Designing a nanobody against deoxynucleoside monophosphate kinase

The starting design is a 119-residue nanobody that sits against its target, deoxynucleoside monophosphate kinase, using all three binding loops (CDR1 to CDR3) and part of its framework. All structures and binding effects here come from computation, not from experiment.

Target sequence: MSDRLIIGLAGYARSGKNEAAEALVQYGWRQAAFADKLKDFLYALDPLIPGHWGAGNLRLRKLVDSAGWDYAKVTYPEVRALLQRAGTEAGRKVLGENVWVDALFREHADAPALVITDVRFPNEARAVSEQGGVLIRVERPGTGPARDRAGRVHESEVALDGWAYDHTLVNDGSVRDLHLKLYGVADLVQLSQV

Starting nanobody: EVQLVESGGGVVQPGGSLRLSCAASGSFFRGNVLAWYRQAPGKQRELVALISSDGDIHSADSVKGRFTISRVNAKDTVYLQMNSLRPEDTALYYCYMDTDDDFDDFQYWGQGTLVTVSS

In silico complex, binder last:
Amino acid sequence: MSDRLIIGLAGYARSGKNEAAEALVQYGWRQAAFADKLKDFLYALDPLIPGHWGAGNLRLRKLVDSAGWDYAKVTYPEVRALLQRAGTEAGRKVLGENVWVDALFREHADAPALVITDVRFPNEARAVSEQGGVLIRVERPGTGPARDRAGRVHESEVALDGWAYDHTLVNDGSVRDLHLKLYGVADLVQLSQV
Amino acid sequence: EVQLVESGGGVVQPGGSLRLSCAASGSFFRGNVLAWYRQAPGKQRELVALISSDGDIHSADSVKGRFTISRVNAKDTVYLQMNSLRPEDTALYYCYMDTDDDFDDFQYWGQGTLVTVSS
Repeated sequence: MSDRLIIGLAGYARSGKNEAAEALVQYGWRQAAFADKLKDFLYALDPLIPGHWGAGNLRLRKLVDSAGWDYAKVTYPEVRALLQRAGTEAGRKVLGENVWVDALFREHADAPALVITDVRFPNEARAVSEQGGVLIRVERPGTGPARDRAGRVHESEVALDGWAYDHTLVNDGSVRDLHLKLYGVADLVQLSQV
Repeated sequence: EVQLVESGGGVVQPGGSLRLSCAASGSFFRGNVLAWYRQAPGKQRELVALISSDGDIHSADSVKGRFTISRVNAKDTVYLQMNSLRPEDTALYYCYMDTDDDFDDFQYWGQGTLVTVSS
């Protein structure tokens, strides 16, 4: 059995999970997200993206290579729609709820220490635990579940409410305070390995 | 619950400068995508400038060299410095934040601040 260290981070979209993960990356942990494999899938598919007024259509790879995923997602509505459709409607519903989970763990099978930043569903939380990992909730006081433009809360924001997390970190101070709290938990995780 | 509040708009002569500010309440700006959009009368809303989650900056061709987006994470504030303003820059300017959720649509918009460039 591998003596890998695995930490899964959960919490609302605005809780500071990626910021917490940077503490571990500075310690040599590999950061990954289930969404990384979805992005890789769409990049390989290289679909045609409708252009804006007066511009022609373009290929997803060229857009992402020239401007990055954030720009592409924010500025081209079809990119956001493809991520949502491929992630859920095609991926999870057609290929199985663990399609992105299995892809992530396959890619990072050799990582001695892995932090996953986007644990949002029960199957993902179970997968972290089944790999011998630790599930940590990051909470920021005064934040609730994120809402879409219609004011609706997506299932991914609340699917792990009430989950039996191994630890909860309260992000109520500085970035340094958050990092120190996460270092403390990571030390406990390492000590639990004999 | 997330509120984005713009300020700094106003009336300015061609060639003048303005600095727009956007502050967040109920949110943490670091690690998110931040942008400024604008909408002129009779036109569609367009991106002006964007800071990606990793800090890369993108600007529309029409404003390159004149407008600069920046952020101060300690204040949860994003700025748009607008120099060499032209009448065609007249628009309602919106602050935008995307929580970088690749599976969901978590977009937040401010109410807008009006910039008028006229003699």

Numbering runs sequentially along each chain, without an antibody scheme, and residues belong to the nanobody unless marked as the target's. CDR1 lies by target R14, E19, E22 and R140. CDR2 and nearby framework rest on a target helix carrying D70, Y71 and V74. CDR3, rich in aspartate, reaches among the target's positively charged K39, K73, R80, R120 and R149. Each step is compared with the reference, the best design so far.

Step 1 makes the swaps G31N in CDR1 and D100N in CDR3, and predicted binding is stronger. N31 rests against target N18, where glycine had no lasting contact. D100 sat near target D70, negative beside negative, whereas the neutral N100 hydrogen-bonds to target D70 and K73. Relief of that repulsion plausibly helps, though either swap could contribute. Both enter the reference.

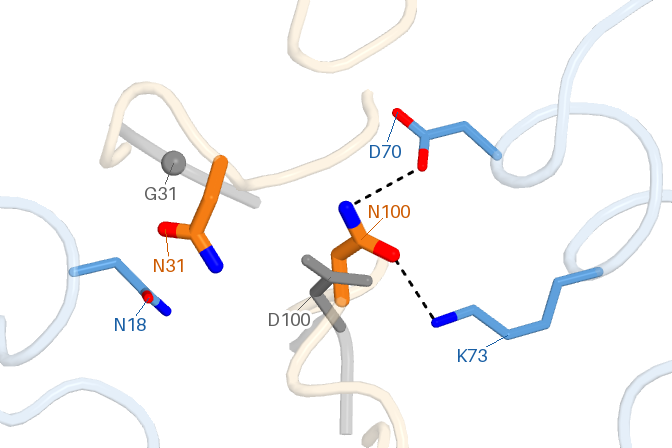
D100N and G31N with target N18, D70 and K73, showing old side chains in gray, new ones in orange and target residues in blue. Dashes in these pictures mark polar contacts in a single prediction; the text counts only contacts that most of the models share.

Step 2 pairs S27N in CDR1 with D98Y in CDR3, and the predicted effect is negative. S27 hydrogen-bonded to target R14 and R140, while asparagine only grazes the latter. Y98 lies against target K73, V74 and R80 but cannot keep aspartate's salt bridge, a pairing of opposite charges, with that arginine. The added packing apparently does not repay the lost polar bonds, and the reference stays.

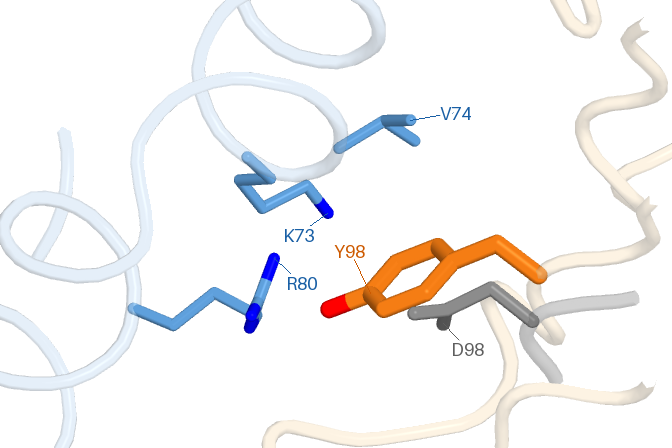
D98Y with target K73, V74 and R80.

In step 3, Y96E and F103Q, both in CDR3, make predicted binding far weaker. Y96 leaned on target V74, which glutamate hardly reaches. F103 nestled among target F34, A35, L38, W100 and R120; of these, glutamine keeps only the leucine, adding a backbone hydrogen bond to target Q84. Both swaps put polar groups where rings met largely nonpolar surface, a likely cost, and neither is kept.

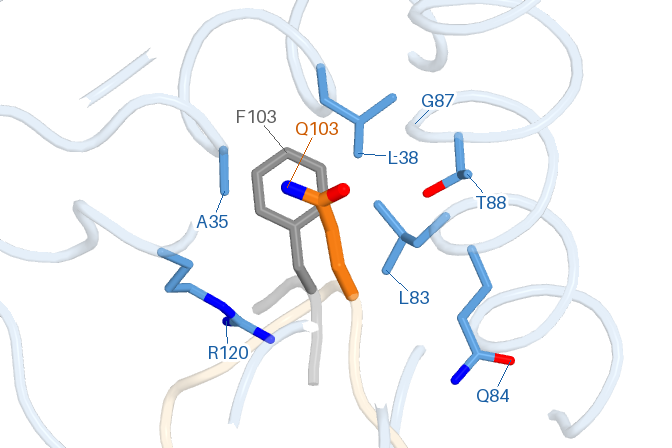
F103Q with target residues including A35, L38, Q84 and R120.

Step 4 tries S27I with S52N in CDR2, for a negative predicted effect. Isoleucine touches target R14 but loses serine's hydrogen bonds. N52 gains a hydrogen bond to target D70, yet its neighbor S53 loses both of its own to that residue. A new bond can thus come with losses next door. The pair is dropped.

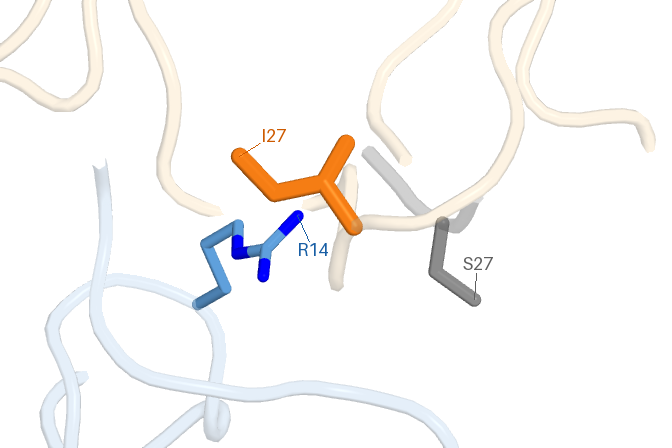
S27I beside target R14, with the old binder laid onto the new pose.

Step 5 brings T99L and D104P into CDR3, and the predicted effect is positive. Leucine sits against target R14, as threonine did. Proline stays against target H154 but gives up aspartate's salt bridge to target R120 and hydrogen bonds to target H154 and S156. Meanwhile, the backbones of N100 and D101 gain hydrogen bonds to target K73 and R80, respectively. The swapped residues' own contacts do not explain the gain; perhaps the loop settles better overall. Both swaps carry forward.

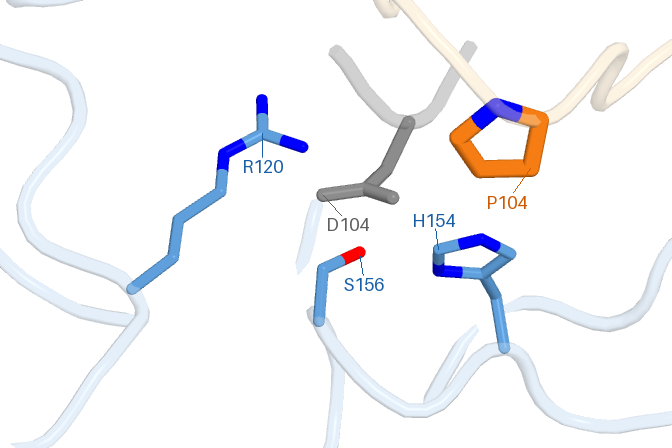
D104P with target R120, H154 and S156.

With S52P and P104L, step 6 leaves predicted binding about the same. P52 meets target D70 as serine did, and L104 still touches target H154 while its backbone bonds to target R80. Proline's rigidity therefore seems unnecessary at position 104. The reference is unchanged.

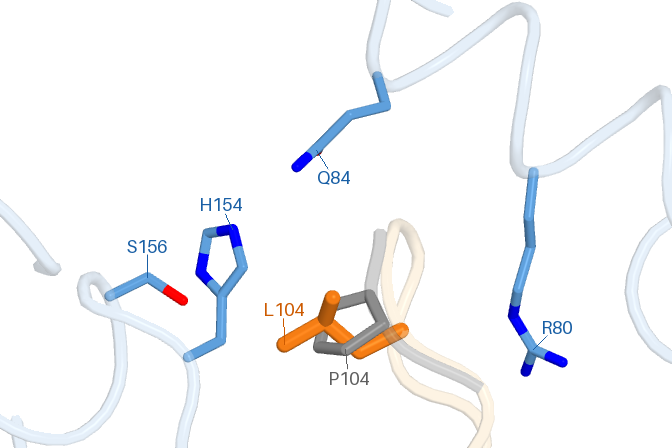
P104L with target R80, Q84, H154 and S156.

Step 7 combines R30I in CDR1 and D105L in CDR3, and the predicted effect is strongly negative. Two salt bridges vanish, from R30 to target E22 and from D105 to target R149. Instead, isoleucine rests on target E19 and leucine on target K73, R80 and Q84. Greasy side chains may suit these polar surroundings poorly, but their separate costs are unknown. Neither is retained.

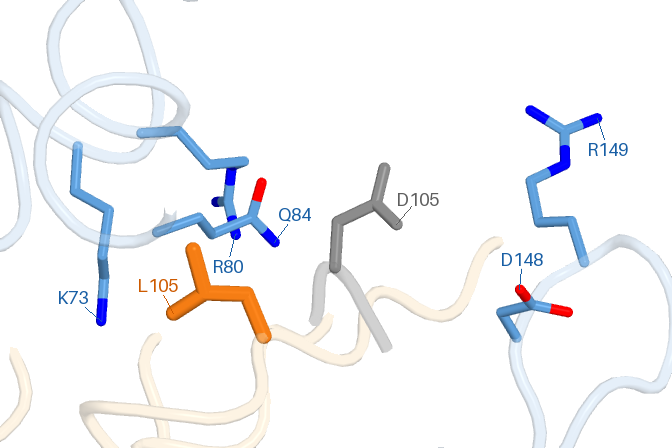
D105L with target K73, R80, Q84, D148 and R149.

Step 8 introduces V33Y in CDR1 and D101E in CDR3, giving much weaker predicted binding. Tyrosine keeps valine's partners, target D70 and V74, with considerably more bulk. E101 keeps the negative charge but loses the salt bridge to target R120, and several CDR1 contacts also disappear. Larger side chains may shift the fit even when charge is conserved. The reference stands.

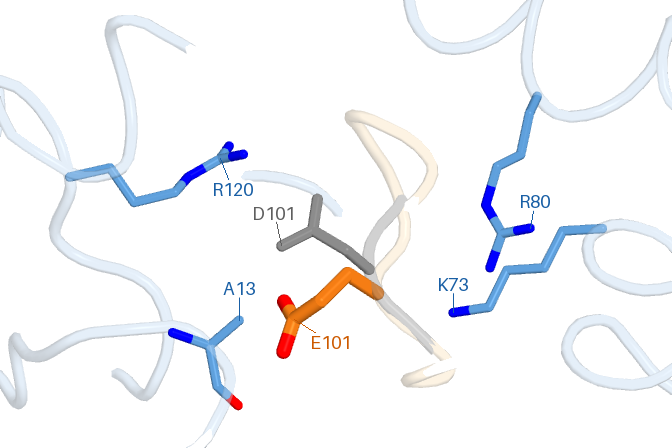
D101E with target A13, K73, R80 and R120.

For step 9, F29Q in CDR1 and L50R in CDR2, the predicted effect is large and negative. The F29 ring spread over target S15, G16, E19 and R140; glutamine instead bonds to the target backbone at R14 and G16. R50 keeps leucine's contacts with target Y71 and V74 and bonds to target T75, but S52 and S53 each lose a contact with target D70. Lost ring packing and a charge on a nonpolar patch are both plausible causes. Both swaps are discarded.

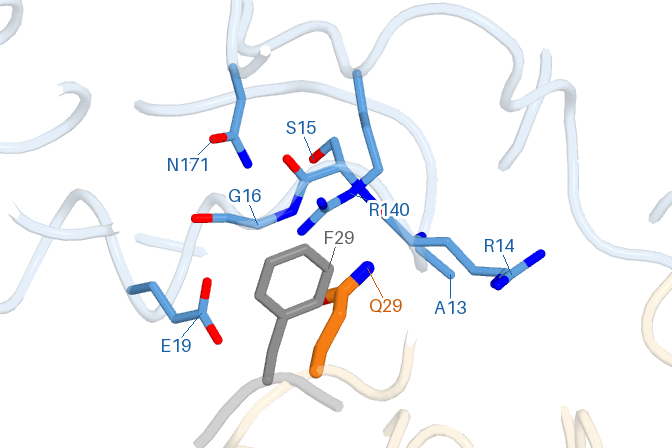
F29Q with target residues including R14, S15, G16, E19 and R140.

Step 10 makes F29I together with Y108F in CDR3, and predicted binding weakens. Neither new residue holds a stable contact. Y108 only brushed target R14, A146 and R147, so the more visible loss is at position 29, where being hydrophobic seems insufficient without the ring's shape. The reference keeps both original residues.

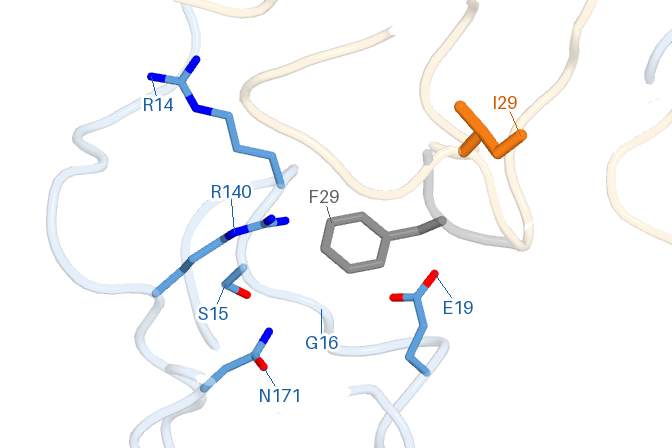
F29I with target residues including S15, G16, E19 and R140.

Step 11 joins S52K to Y108F, and predicted binding is far weaker. The nanobody cannot be placed reliably, so there are no new contacts to interpret. Lysine might look a natural partner for target D70, which S52 touches, but it may be too long for the space. That remains a guess, and the pair is set aside.

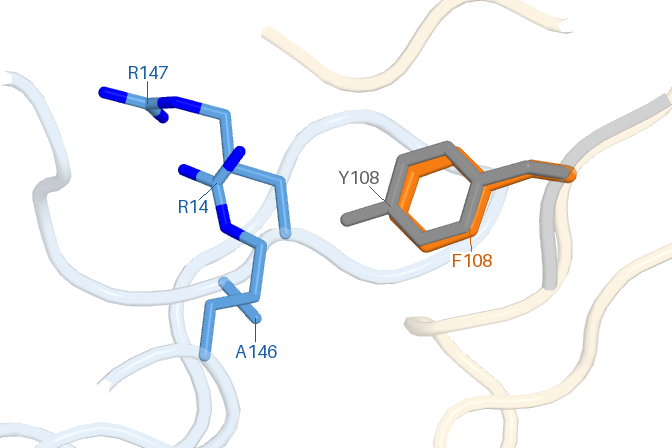
Y108F near target R14, A146 and R147, with the variant laid onto the earlier design's pose.

In step 12, F29R and S52G have a negative predicted effect. R29 keeps some of the ring's packing and bonds to the backbone of target R14, but brings its positive charge close to target R140. Glycine, lacking a side chain, almost loses touch with target D70. Either the repulsion or the lost contact could matter, and neither swap is adopted.

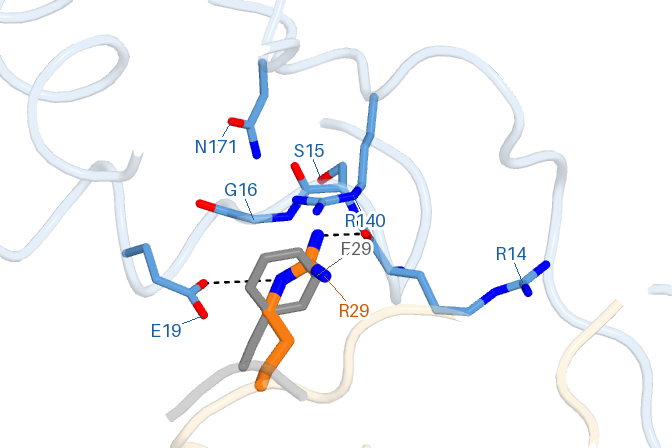
F29R with target residues including R14, E19 and R140.

Step 13 places G26D in CDR1 and P104H in CDR3, and predicted binding strengthens. Where glycine had no regular partner, D26 forms a salt bridge with target R140. H104 stays against target H154, hydrogen-bonds to target S156 and reaches target R80 through its backbone, while F103 and F106 gain contacts too. L104 made that same backbone bond in step 6 without a net gain, so the salt bridge and histidine's side-chain bond are likelier contributors. Both swaps join the reference.

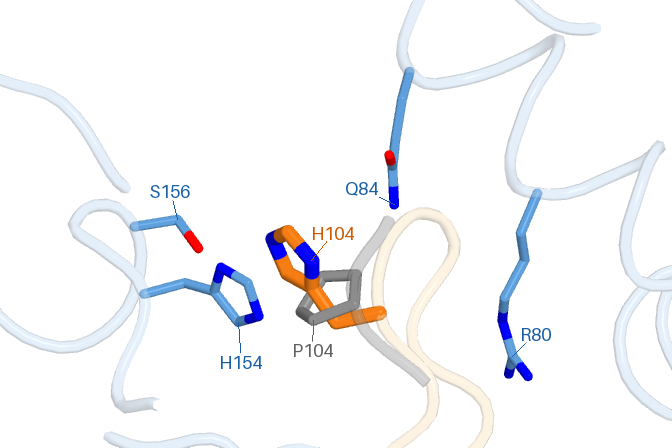
P104H with target R80, Q84, H154 and S156.

Step 14 tests S52A and F103L, and the predicted effect is roughly neutral. Alanine preserves the contact with target D70. Leucine leaves target A35 and L38, but holds on to target L83 and Q84 and adds target R120. Set beside step 3, this suggests that nonpolar bulk matters more than aromaticity at position 103. The reference remains as it is.

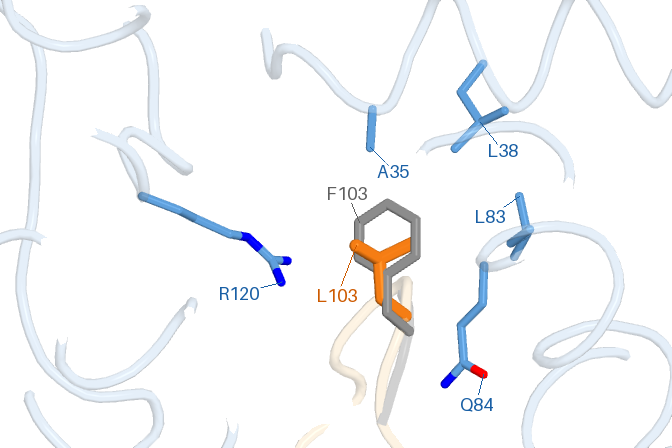
F103L with target A35, L38, L83, Q84 and R120.

Step 15 couples L50G with D105H, and predicted binding falls sharply. In the reference, L50 covers target Y71 and V74, while D105 holds target R149 by a salt bridge and a bond between their backbones. The variant has no trustworthy placement, so contacts cannot show which change matters. It is not carried forward.

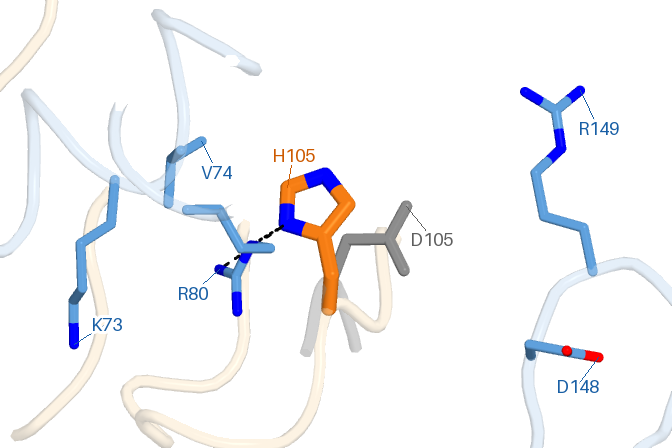
D105H with target K73, V74, R80, D148 and R149.

Step 16 changes the same positions with L50Q and D105L, for a strongly negative predicted effect. Glutamine still meets target Y71 and V74, but framework L47 loses its contact with that tyrosine. L105 only skims target R80, D148 and R149. A polar group on a nonpolar patch and a greasy one among charges could each be costly. The reference holds.

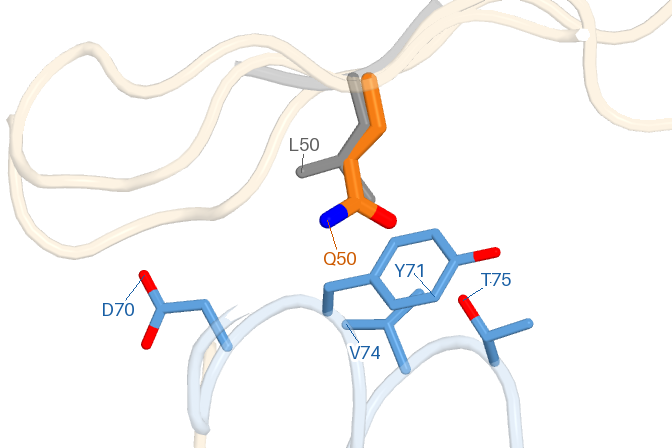
L50Q with target D70, Y71, V74 and T75.

In step 17, Y96A and D105P leave predicted binding essentially unchanged. Alanine loses tyrosine's contact with target V74, and proline trades the bonds to target R149 for packing against target R80, also removing a negative charge near target D148. Neither Y96 nor the D105 salt bridge thus appears essential. This points toward F103Q in step 3, although glutamate at 96 could carry its own penalty. Neither swap is taken up.

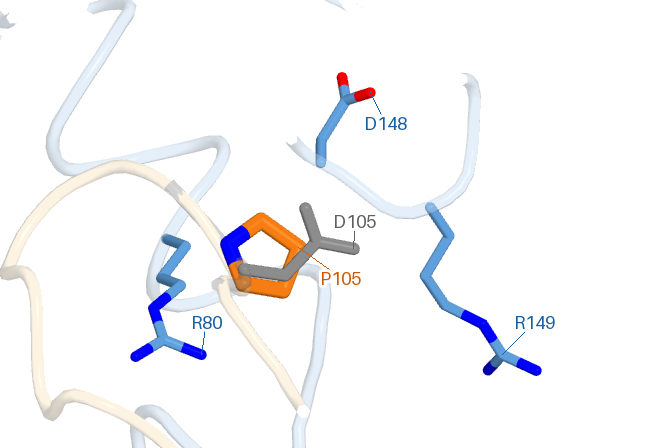
D105P with target R80, D148 and R149.

The best design overall is the reference from step 13. It differs from the start by G26D, G31N, T99L, D100N and D104H, the last by way of proline. Its predicted binding is far stronger than the start's, and its interface is modelled with confidence.

Final nanobody: EVQLVESGGGVVQPGGSLRLSCAASDSFFRNNVLAWYRQAPGKQRELVALISSDGDIHSADSVKGRFTISRVNAKDTVYLQMNSLRPEDTALYYCYMDLNDDFHDFQYWGQGTLVTVSS

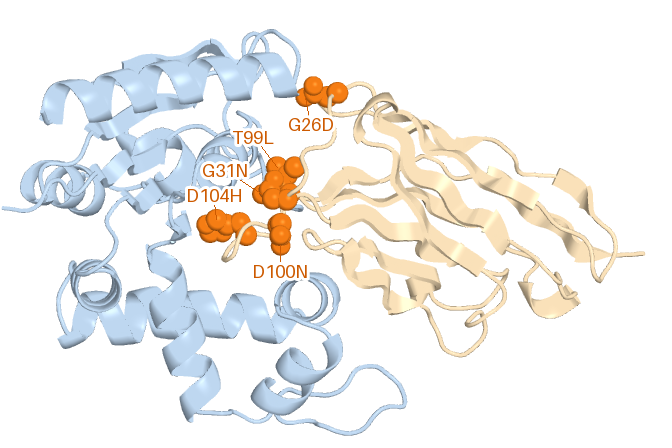
The whole final complex, with the target pale blue, the binder pale orange and side chains that differ from the start as orange spheres.

Against this target, the predictions favor charge matched to each local neighborhood, although paired swaps make every single-position preference an inference. In CDR1 they favor an acid at 26 and serine at 27 facing target R140, phenylalanine at 29, arginine at 30 opposite target E22, and asparagine at 31. Along the target helix they favor valine at 33, leucine at 50 and a compact side chain at 52, such as serine, alanine or proline, with S53 bonded to target D70.

In CDR3, the predictions favor leucine at 99, a neutral hydrogen-bonding residue at 100, aspartates at 98 and 101 for target R80 and R120, phenylalanine or leucine at 103, and histidine at 104. D102 and F106 also carry the modelled interface but are untested. Position 96 tolerates alanine and 105 tolerates proline, whereas designs with leucine or histidine at 105 fare poorly. The predictions argue against like charges beside target D70 or R140, extra bulk at 33, 52 or 101, and polar replacements for the nonpolar residues at 29, 50 and 103.